The starting design is a 92-residue minibinder with two helices, set against a metalloprotease from Arthrobacter. Its second helix lies across the target's strands and loops and makes most of the contacts, while the first adds a few more. All structures and binding outcomes here come from a structure prediction model, and none has been measured.

Target sequence: MKLIIFRGGGFAGMVARTELDAKSLPRDDAKTFASEIARANLRDEPPPVPEKSWPDAQHYELCLEESGPTLNVRYSEESLPEDVRLLMAWVDGRPERVESIGP

Starting binder: SKEQEEFNKEVEVFLDGFEEILKELEKKIRELKYYTKKGDKKHARRIKKVVAFLKNHLQRAVHVINKKYSRMTPKQQRRFDKLKKRFEARLN

Modelled complex:
Amino acid sequence: MKLIIFRGGGFAGMVARTELDAKSLPRDDAKTFASEIARANLRDEPPPVPEKSWPDAQHYELCLEESGPTLNVRYSEESLPEDVRLLMAWVDGRPERVESIGP
Amino acid sequence: SKEQEEFNKEVEVFLDGFEEILKELEKKIRELKYYTKKGDKKHARRIKKVVAFLKNHLQRAVHVINKKYSRMTPKQQRRFDKLKKRFEARLN
Repeated sequence: MKLIIFRGGGFAGMVARTELDAKSLPRDDAKTFASEIARANLRDEPPPVPEKSWPDAQHYELCLEESGPTLNVRYSEESLPEDVRLLMAWVDGRPERVESIGP
Repeated sequence: SKEQEEFNKEVEVFLDGFEEILKELEKKIRELKYYTKKGDKKHARRIKKVVAFLKNHLQRAVHVINKKYSRMTPKQQRRFDKLKKRFEARLN
């Protein structure tokens, strides 16, 4: 189970990429990670609103890699559910995460 | 070496992008002050979200470059040190 989070905006062209692999986590933390992913319910979110609604609009893409096909979901700042925000915050607190940023 | 040359080019792109985001953050902070003084709460609230996003983006960028810092040229290290100090001035 691996979660990849992309964070971007309509300015500067820099996209932040955060990756967390459950294999990198202690067993109890891997269970918490799975619970946070399940609570986020990533498959219920419709596609985000059109990208051009706001010039400075922030957007998010989450890619979940499991035993099946990769799940990709996109959110705008306005459509971002609270449980997805909490999942991302939990991932951001993990020292095991891999960060990159670029075009 | 070719690998070091490619790394140096990647760092230059990274530093250029960092500086562009930092300029945008500074611009948005000025806009936030303006709309706050005008009492335009709706516009100020929207800009606060943009500021928080840009700060978070730059904090992630600092995290990434810190892992690469020792491999950067001295010129690139000095450039990043200046950009980082400029960013840190906006965190408080």

On the binder's second helix, F53 rests against the target's R7, G8, F11, Q58 and Y60. What happens with F to T at position 53?

Result: The mutation is computed to be unfavorable, and the binder has no reliable placement. Threonine is probably too small to cover the ring's surface.

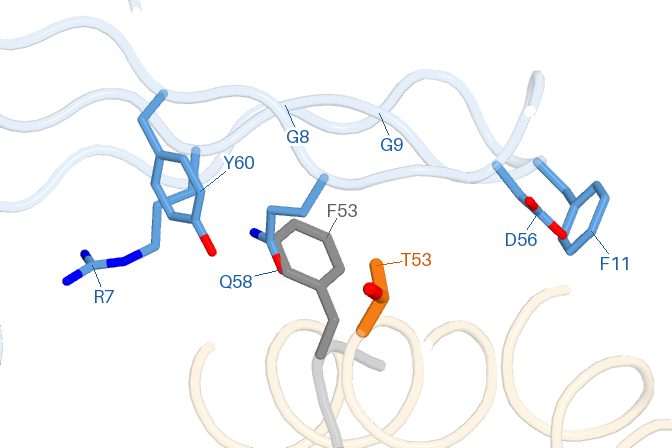
F to T at position 53, with the old side chain gray, the new one orange, and target residues including F11, Q58 and Y60 blue. In every panel, a dashed line is a polar contact in that particular model; only those that persist from model to model count as bonds in the text.

On the first helix, F14 touches the target's I101. How does F to L at position 14 fare?

Result: It is computed to be favorable and becomes the running best. Leucine still touches I101, while binder H57 loses that contact. The contacts do not explain the gain.

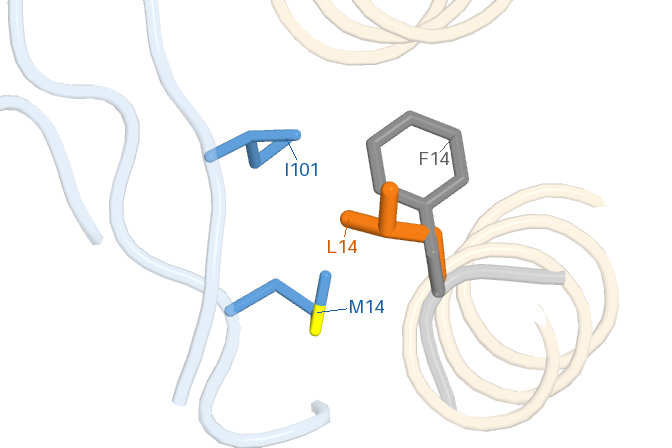
F to L at position 14, beside target M14 and I101.

R60, on the second helix, lies against the target's like-charged R7 and forms salt bridges with D92 and E99. What about R to H at position 60?

Result: This is computed to be strongly unfavorable, leaving the pose uncertain. Shorter and mostly neutral, histidine likely cannot sustain those bridges.

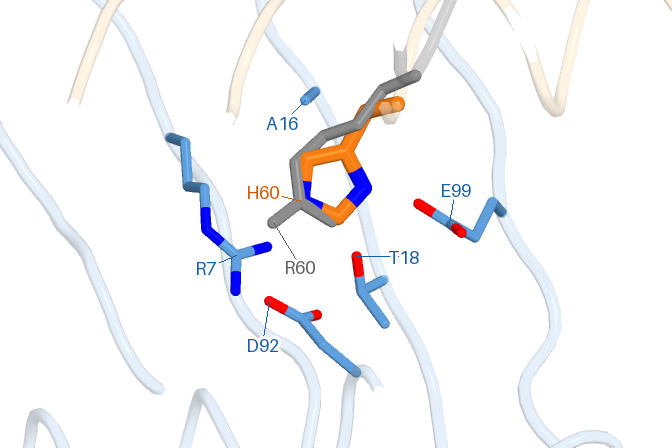
R to H at position 60, near target R7, D92 and E99.

The binder's H57 hydrogen bonds to the backbone of target M14 and packs against M14, V15 and A16. What does H to V at position 57 do?

Result: The change is computed to be unfavorable. Valine only grazes target I101, and probably lacks the reach to replace the ring.

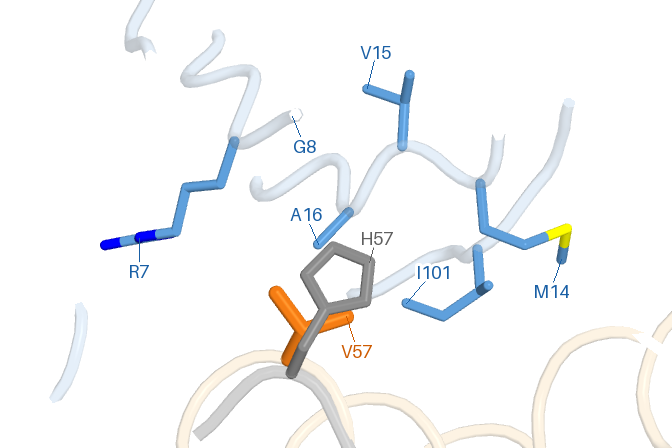
H to V at position 57, with target M14, V15, A16 and I101.

In the running best, F53 contacts target G8 and Q58. How would F to V at position 53 compare?

Result: Valine is computed to be unfavorable. It touches target F11 and Q58, but binder H57 loses its hydrogen bond and its contacts with V15 and A16. The larger ring may help seat this stretch of helix.

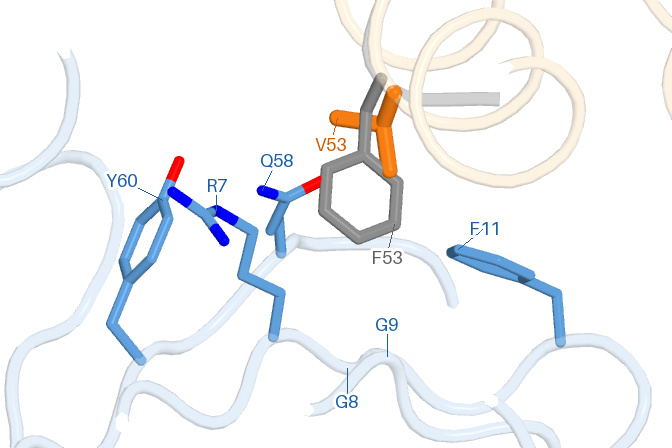
F to V at position 53, among target G8, F11 and Q58.

Return to binder R60, beside target R7 and paired with D92 and E99. What follows from R to D at position 60?

Result: Reversing the charge is computed to be strongly unfavorable, and no dependable pose emerges. The target's acidic pair would be expected to repel aspartate.

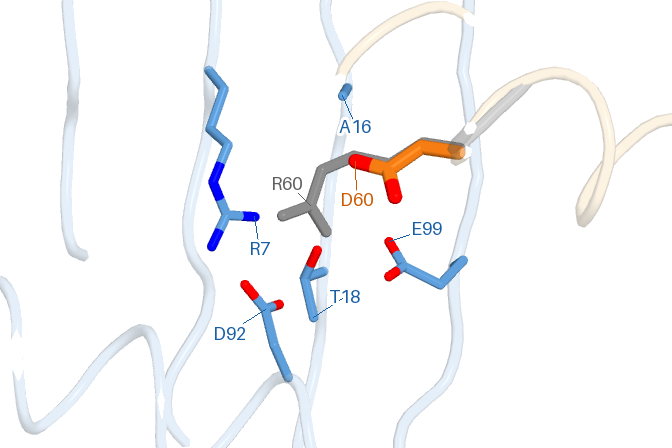
R to D at position 60, laid onto the earlier design's pose near target R7, D92 and E99.

The binder's V64 sits on the target strand carrying E99, S100 and I101. What would you expect from V to S at position 64?

Result: Serine is computed to be strongly unfavorable, with the binder's placement in doubt. This site probably needs nonpolar packing that a small polar group cannot supply.

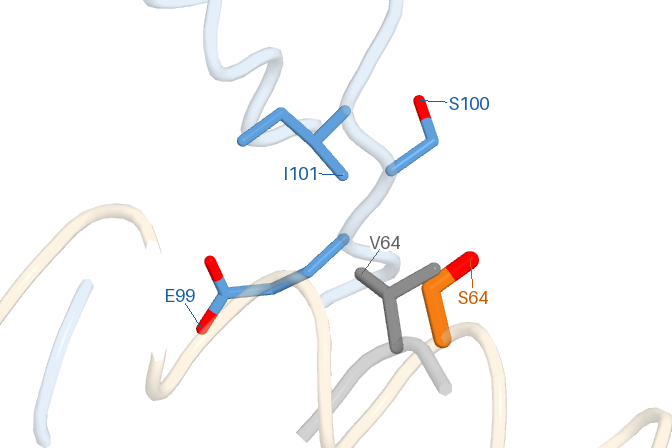
V to S at position 64, against target E99, S100 and I101.

Earlier in the second helix, R46 leans on target W54. What comes of R to H at position 46?

Result: Computed to be strongly favorable, this variant becomes the running best. Histidine keeps W54 and both touches and hydrogen bonds to target D56. Binder K28, K42 and H57 also gain packing against target D56, W54 and R7, respectively. The compact ring may let the target loop settle closer.

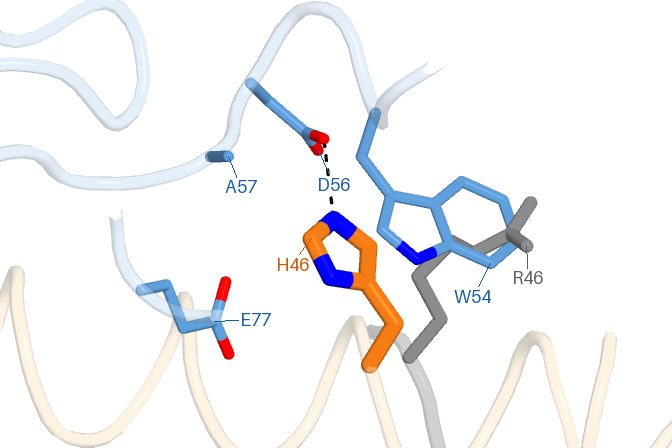
R to H at position 46, beside target W54 and D56.

Binder R60 now hydrogen bonds to target T18, alongside its contacts with R7, D92 and E99. How about R to N at position 60?

Result: The mutation is computed to be strongly unfavorable, with no trustworthy pose. Asparagine can hydrogen bond, but arginine's length and charge seem to be needed.

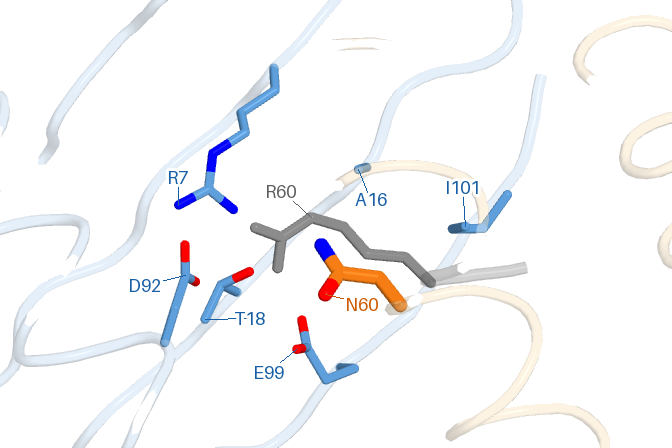
R to N at position 60, near target T18, D92 and E99.

Binder V13 touches target P103, and binder K49 makes a backbone hydrogen bond with target Q58. What if V to L at position 13 accompanies K to R at position 49?

Result: The pair is computed to be unfavorable. R49 forms a salt bridge with target E78, but L13 has no steady contact, and binder V50 and H57 lose target D56 and R7, respectively. Lost packing may outweigh the bridge, though neither mutation is tested alone.

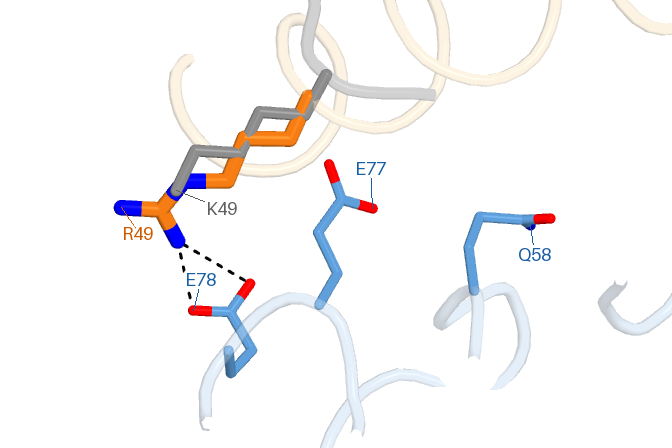
K to R at position 49, with target Q58, E77 and E78.

Binder H57 touches target R7, V15 and A16 and bonds to the M14 backbone, while binder H63 rests on target E99. How do H to F at position 57 and H to R at position 63 fare together?

Result: They are computed to be favorable, and both join the running best. F57 gives up the hydrogen bond and packs against target M14, V15, A16 and I101. R63 forms a salt bridge with E99 despite the nearby target R97, and binder F53 gains target Y60. Nonpolar packing, charge pairing or both could be responsible.

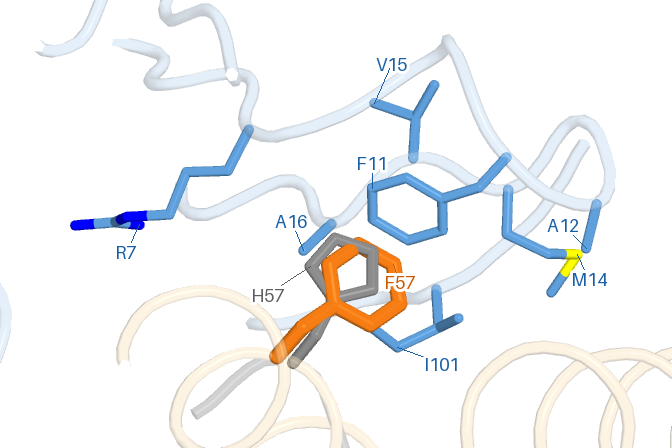
H to F at position 57, among target M14, V15, A16 and I101.

The binder's L54 lies against target F11. What does L to M at position 54 bring?

Result: The swap is computed to be about neutral, so leucine stays. Methionine, similarly nonpolar, keeps the F11 contact, while a few first-helix contacts shift.

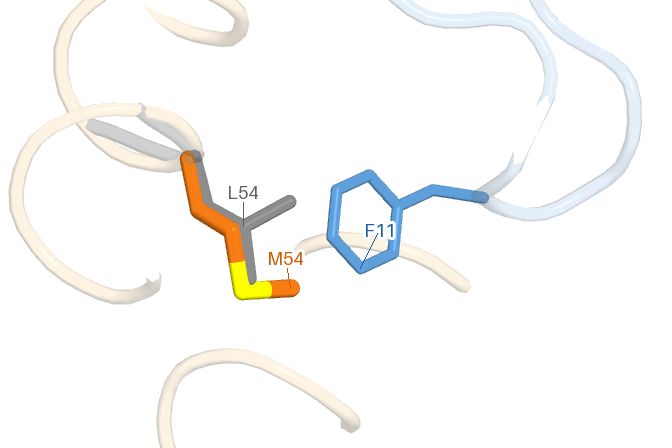
L to M at position 54, beside target F11.

Binder R60 pairs with target D92 and E99, and its neighbor A61 touches target I101. What happens with R to W at position 60 plus A to F at position 61?

Result: Together they are computed to be strongly unfavorable. W60 packs against target R7 and A16 and hydrogen bonds to E99, while F61 meets M14 and I101. The salt bridges at position 60 vanish, and binder F57 and V64 lose target I101 and E99, respectively. Losing arginine is a likely cause, though crowding may contribute.

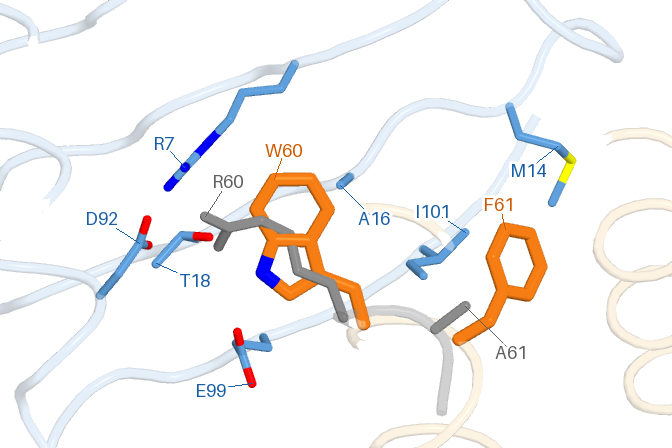
R to W at position 60 and A to F at position 61, near target R7, M14, E99 and I101.

Binder F57 covers target M14, V15, A16 and I101. Where does F to V at position 57 lead?

Result: It is computed to be unfavorable. Valine merely brushes A16 and I101, again suggesting that this patch suits a larger side chain.

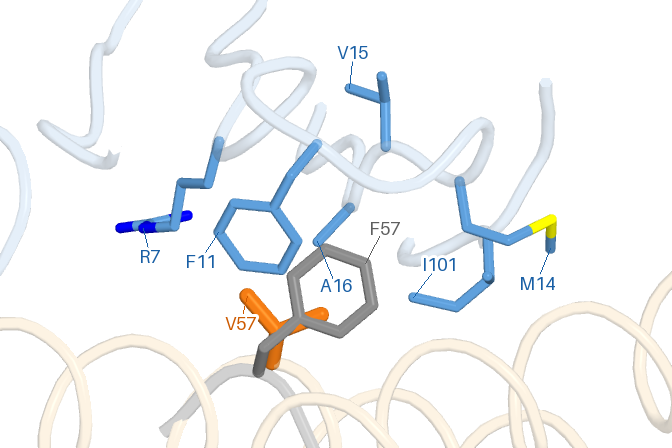
F to V at position 57, with target M14, V15, A16 and I101.

The binder's H43 also touches target W54. What about H to R at position 43?

Result: The computed effect is negligible, and histidine stays. Arginine keeps the W54 contact, apparently serving as well, and binder E20 gains target A12.

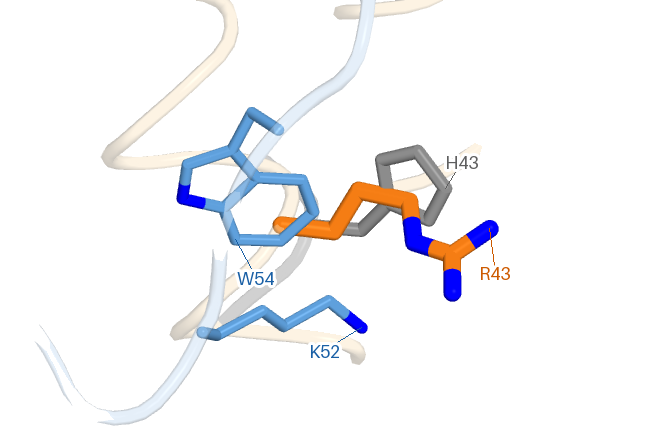
H to R at position 43, beside target K52 and W54.

Binder I21 packs against target F11 and M14, while binder N56 skims target R7. How do I to A at position 21 and N to R at position 56 fare?

Result: This variant is computed to be unfavorable. A21 keeps only F11, R56 hardly reaches target Y60, and binder R60 loses its bond to target T18. Reduced packing is a plausible cause, but the mutations' effects cannot be separated.

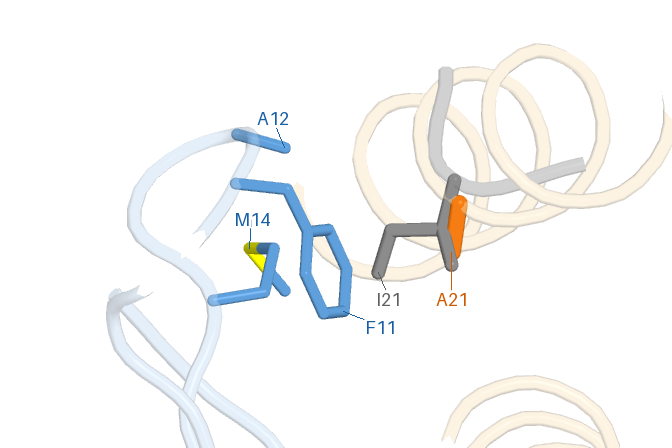
I to A at position 21, near target F11, A12 and M14.

Consider binder L54 again, resting on target F11. What would L to F at position 54 do?

Result: Phenylalanine is computed to be roughly neutral and is not kept. It touches target Q58 instead, perhaps an even trade.

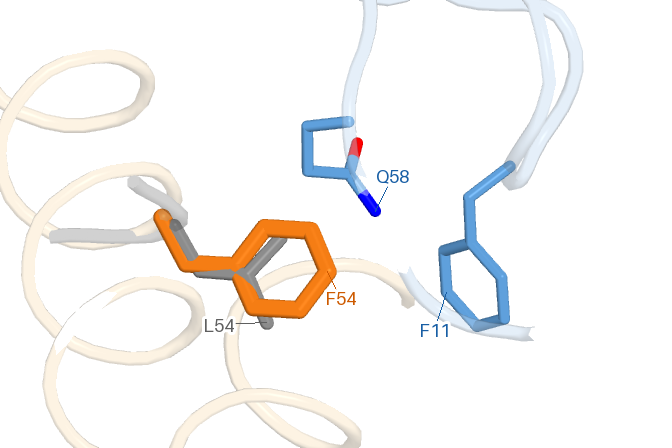
L to F at position 54, with target F11 and Q58.

Near the binder's N terminus, K2 has no lasting target contact. What follows from K to Q at position 2?

Result: The computed outcome is essentially unchanged, and lysine stays. Binder K49 gains a contact with target E77, but Q2 is probably too distant to matter.

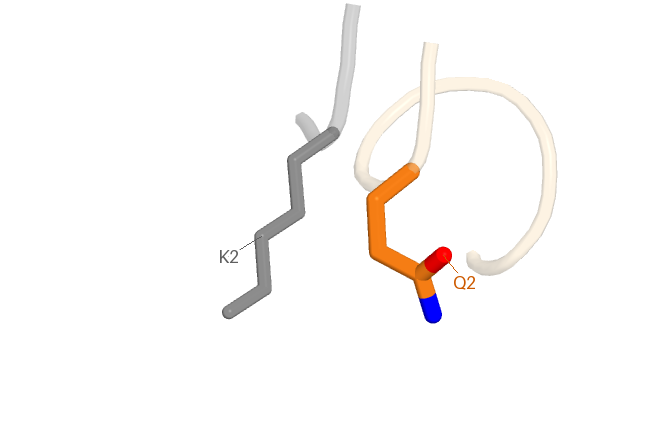
K to Q at position 2, with no target residue close enough to draw.

The best design overall carries F to L at position 14, R to H at position 46, H to F at position 57 and H to R at position 63. Against the start, this combination is computed to be strongly favorable, with a confidently predicted interface.

Final binder: SKEQEEFNKEVEVLLDGFEEILKELEKKIRELKYYTKKGDKKHARHIKKVVAFLKNFLQRAVRVINKKYSRMTPKQQRRFDKLKKRFEARLN

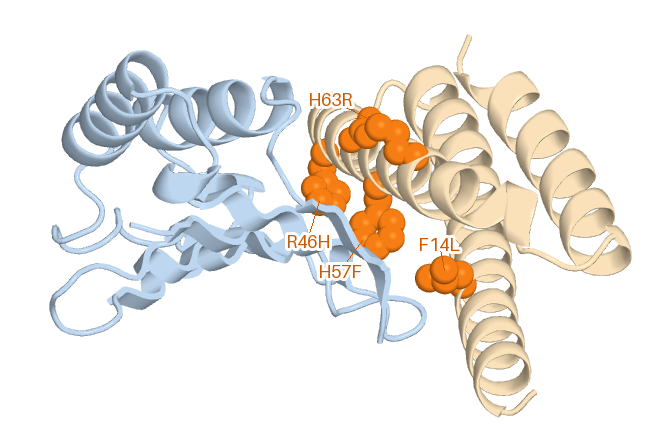
The final complex, with the target pale blue, the binder pale orange and side chains that differ from the start as orange spheres.

What, then, does this target want? The predictions favor a second helix with arginine at position 60, reaching target D92, E99 and T18, and nonpolar valine at 64 against the E99 to I101 strand. They favor aromatic rings at binder positions 53 and 57, and histidine at 46 beside target W54 and D56. Phenylalanine at 57 and arginine at 63 are favored as a pair. On the first helix, leucine is preferred to phenylalanine at 14, and isoleucine at 21 is probably worth keeping. Positions 2, 43 and 54 tolerate the substitutions tried. For predicted binding, avoid replacing the binder's R60, making position 64 small and polar, or shrinking the rings at 53 and 57.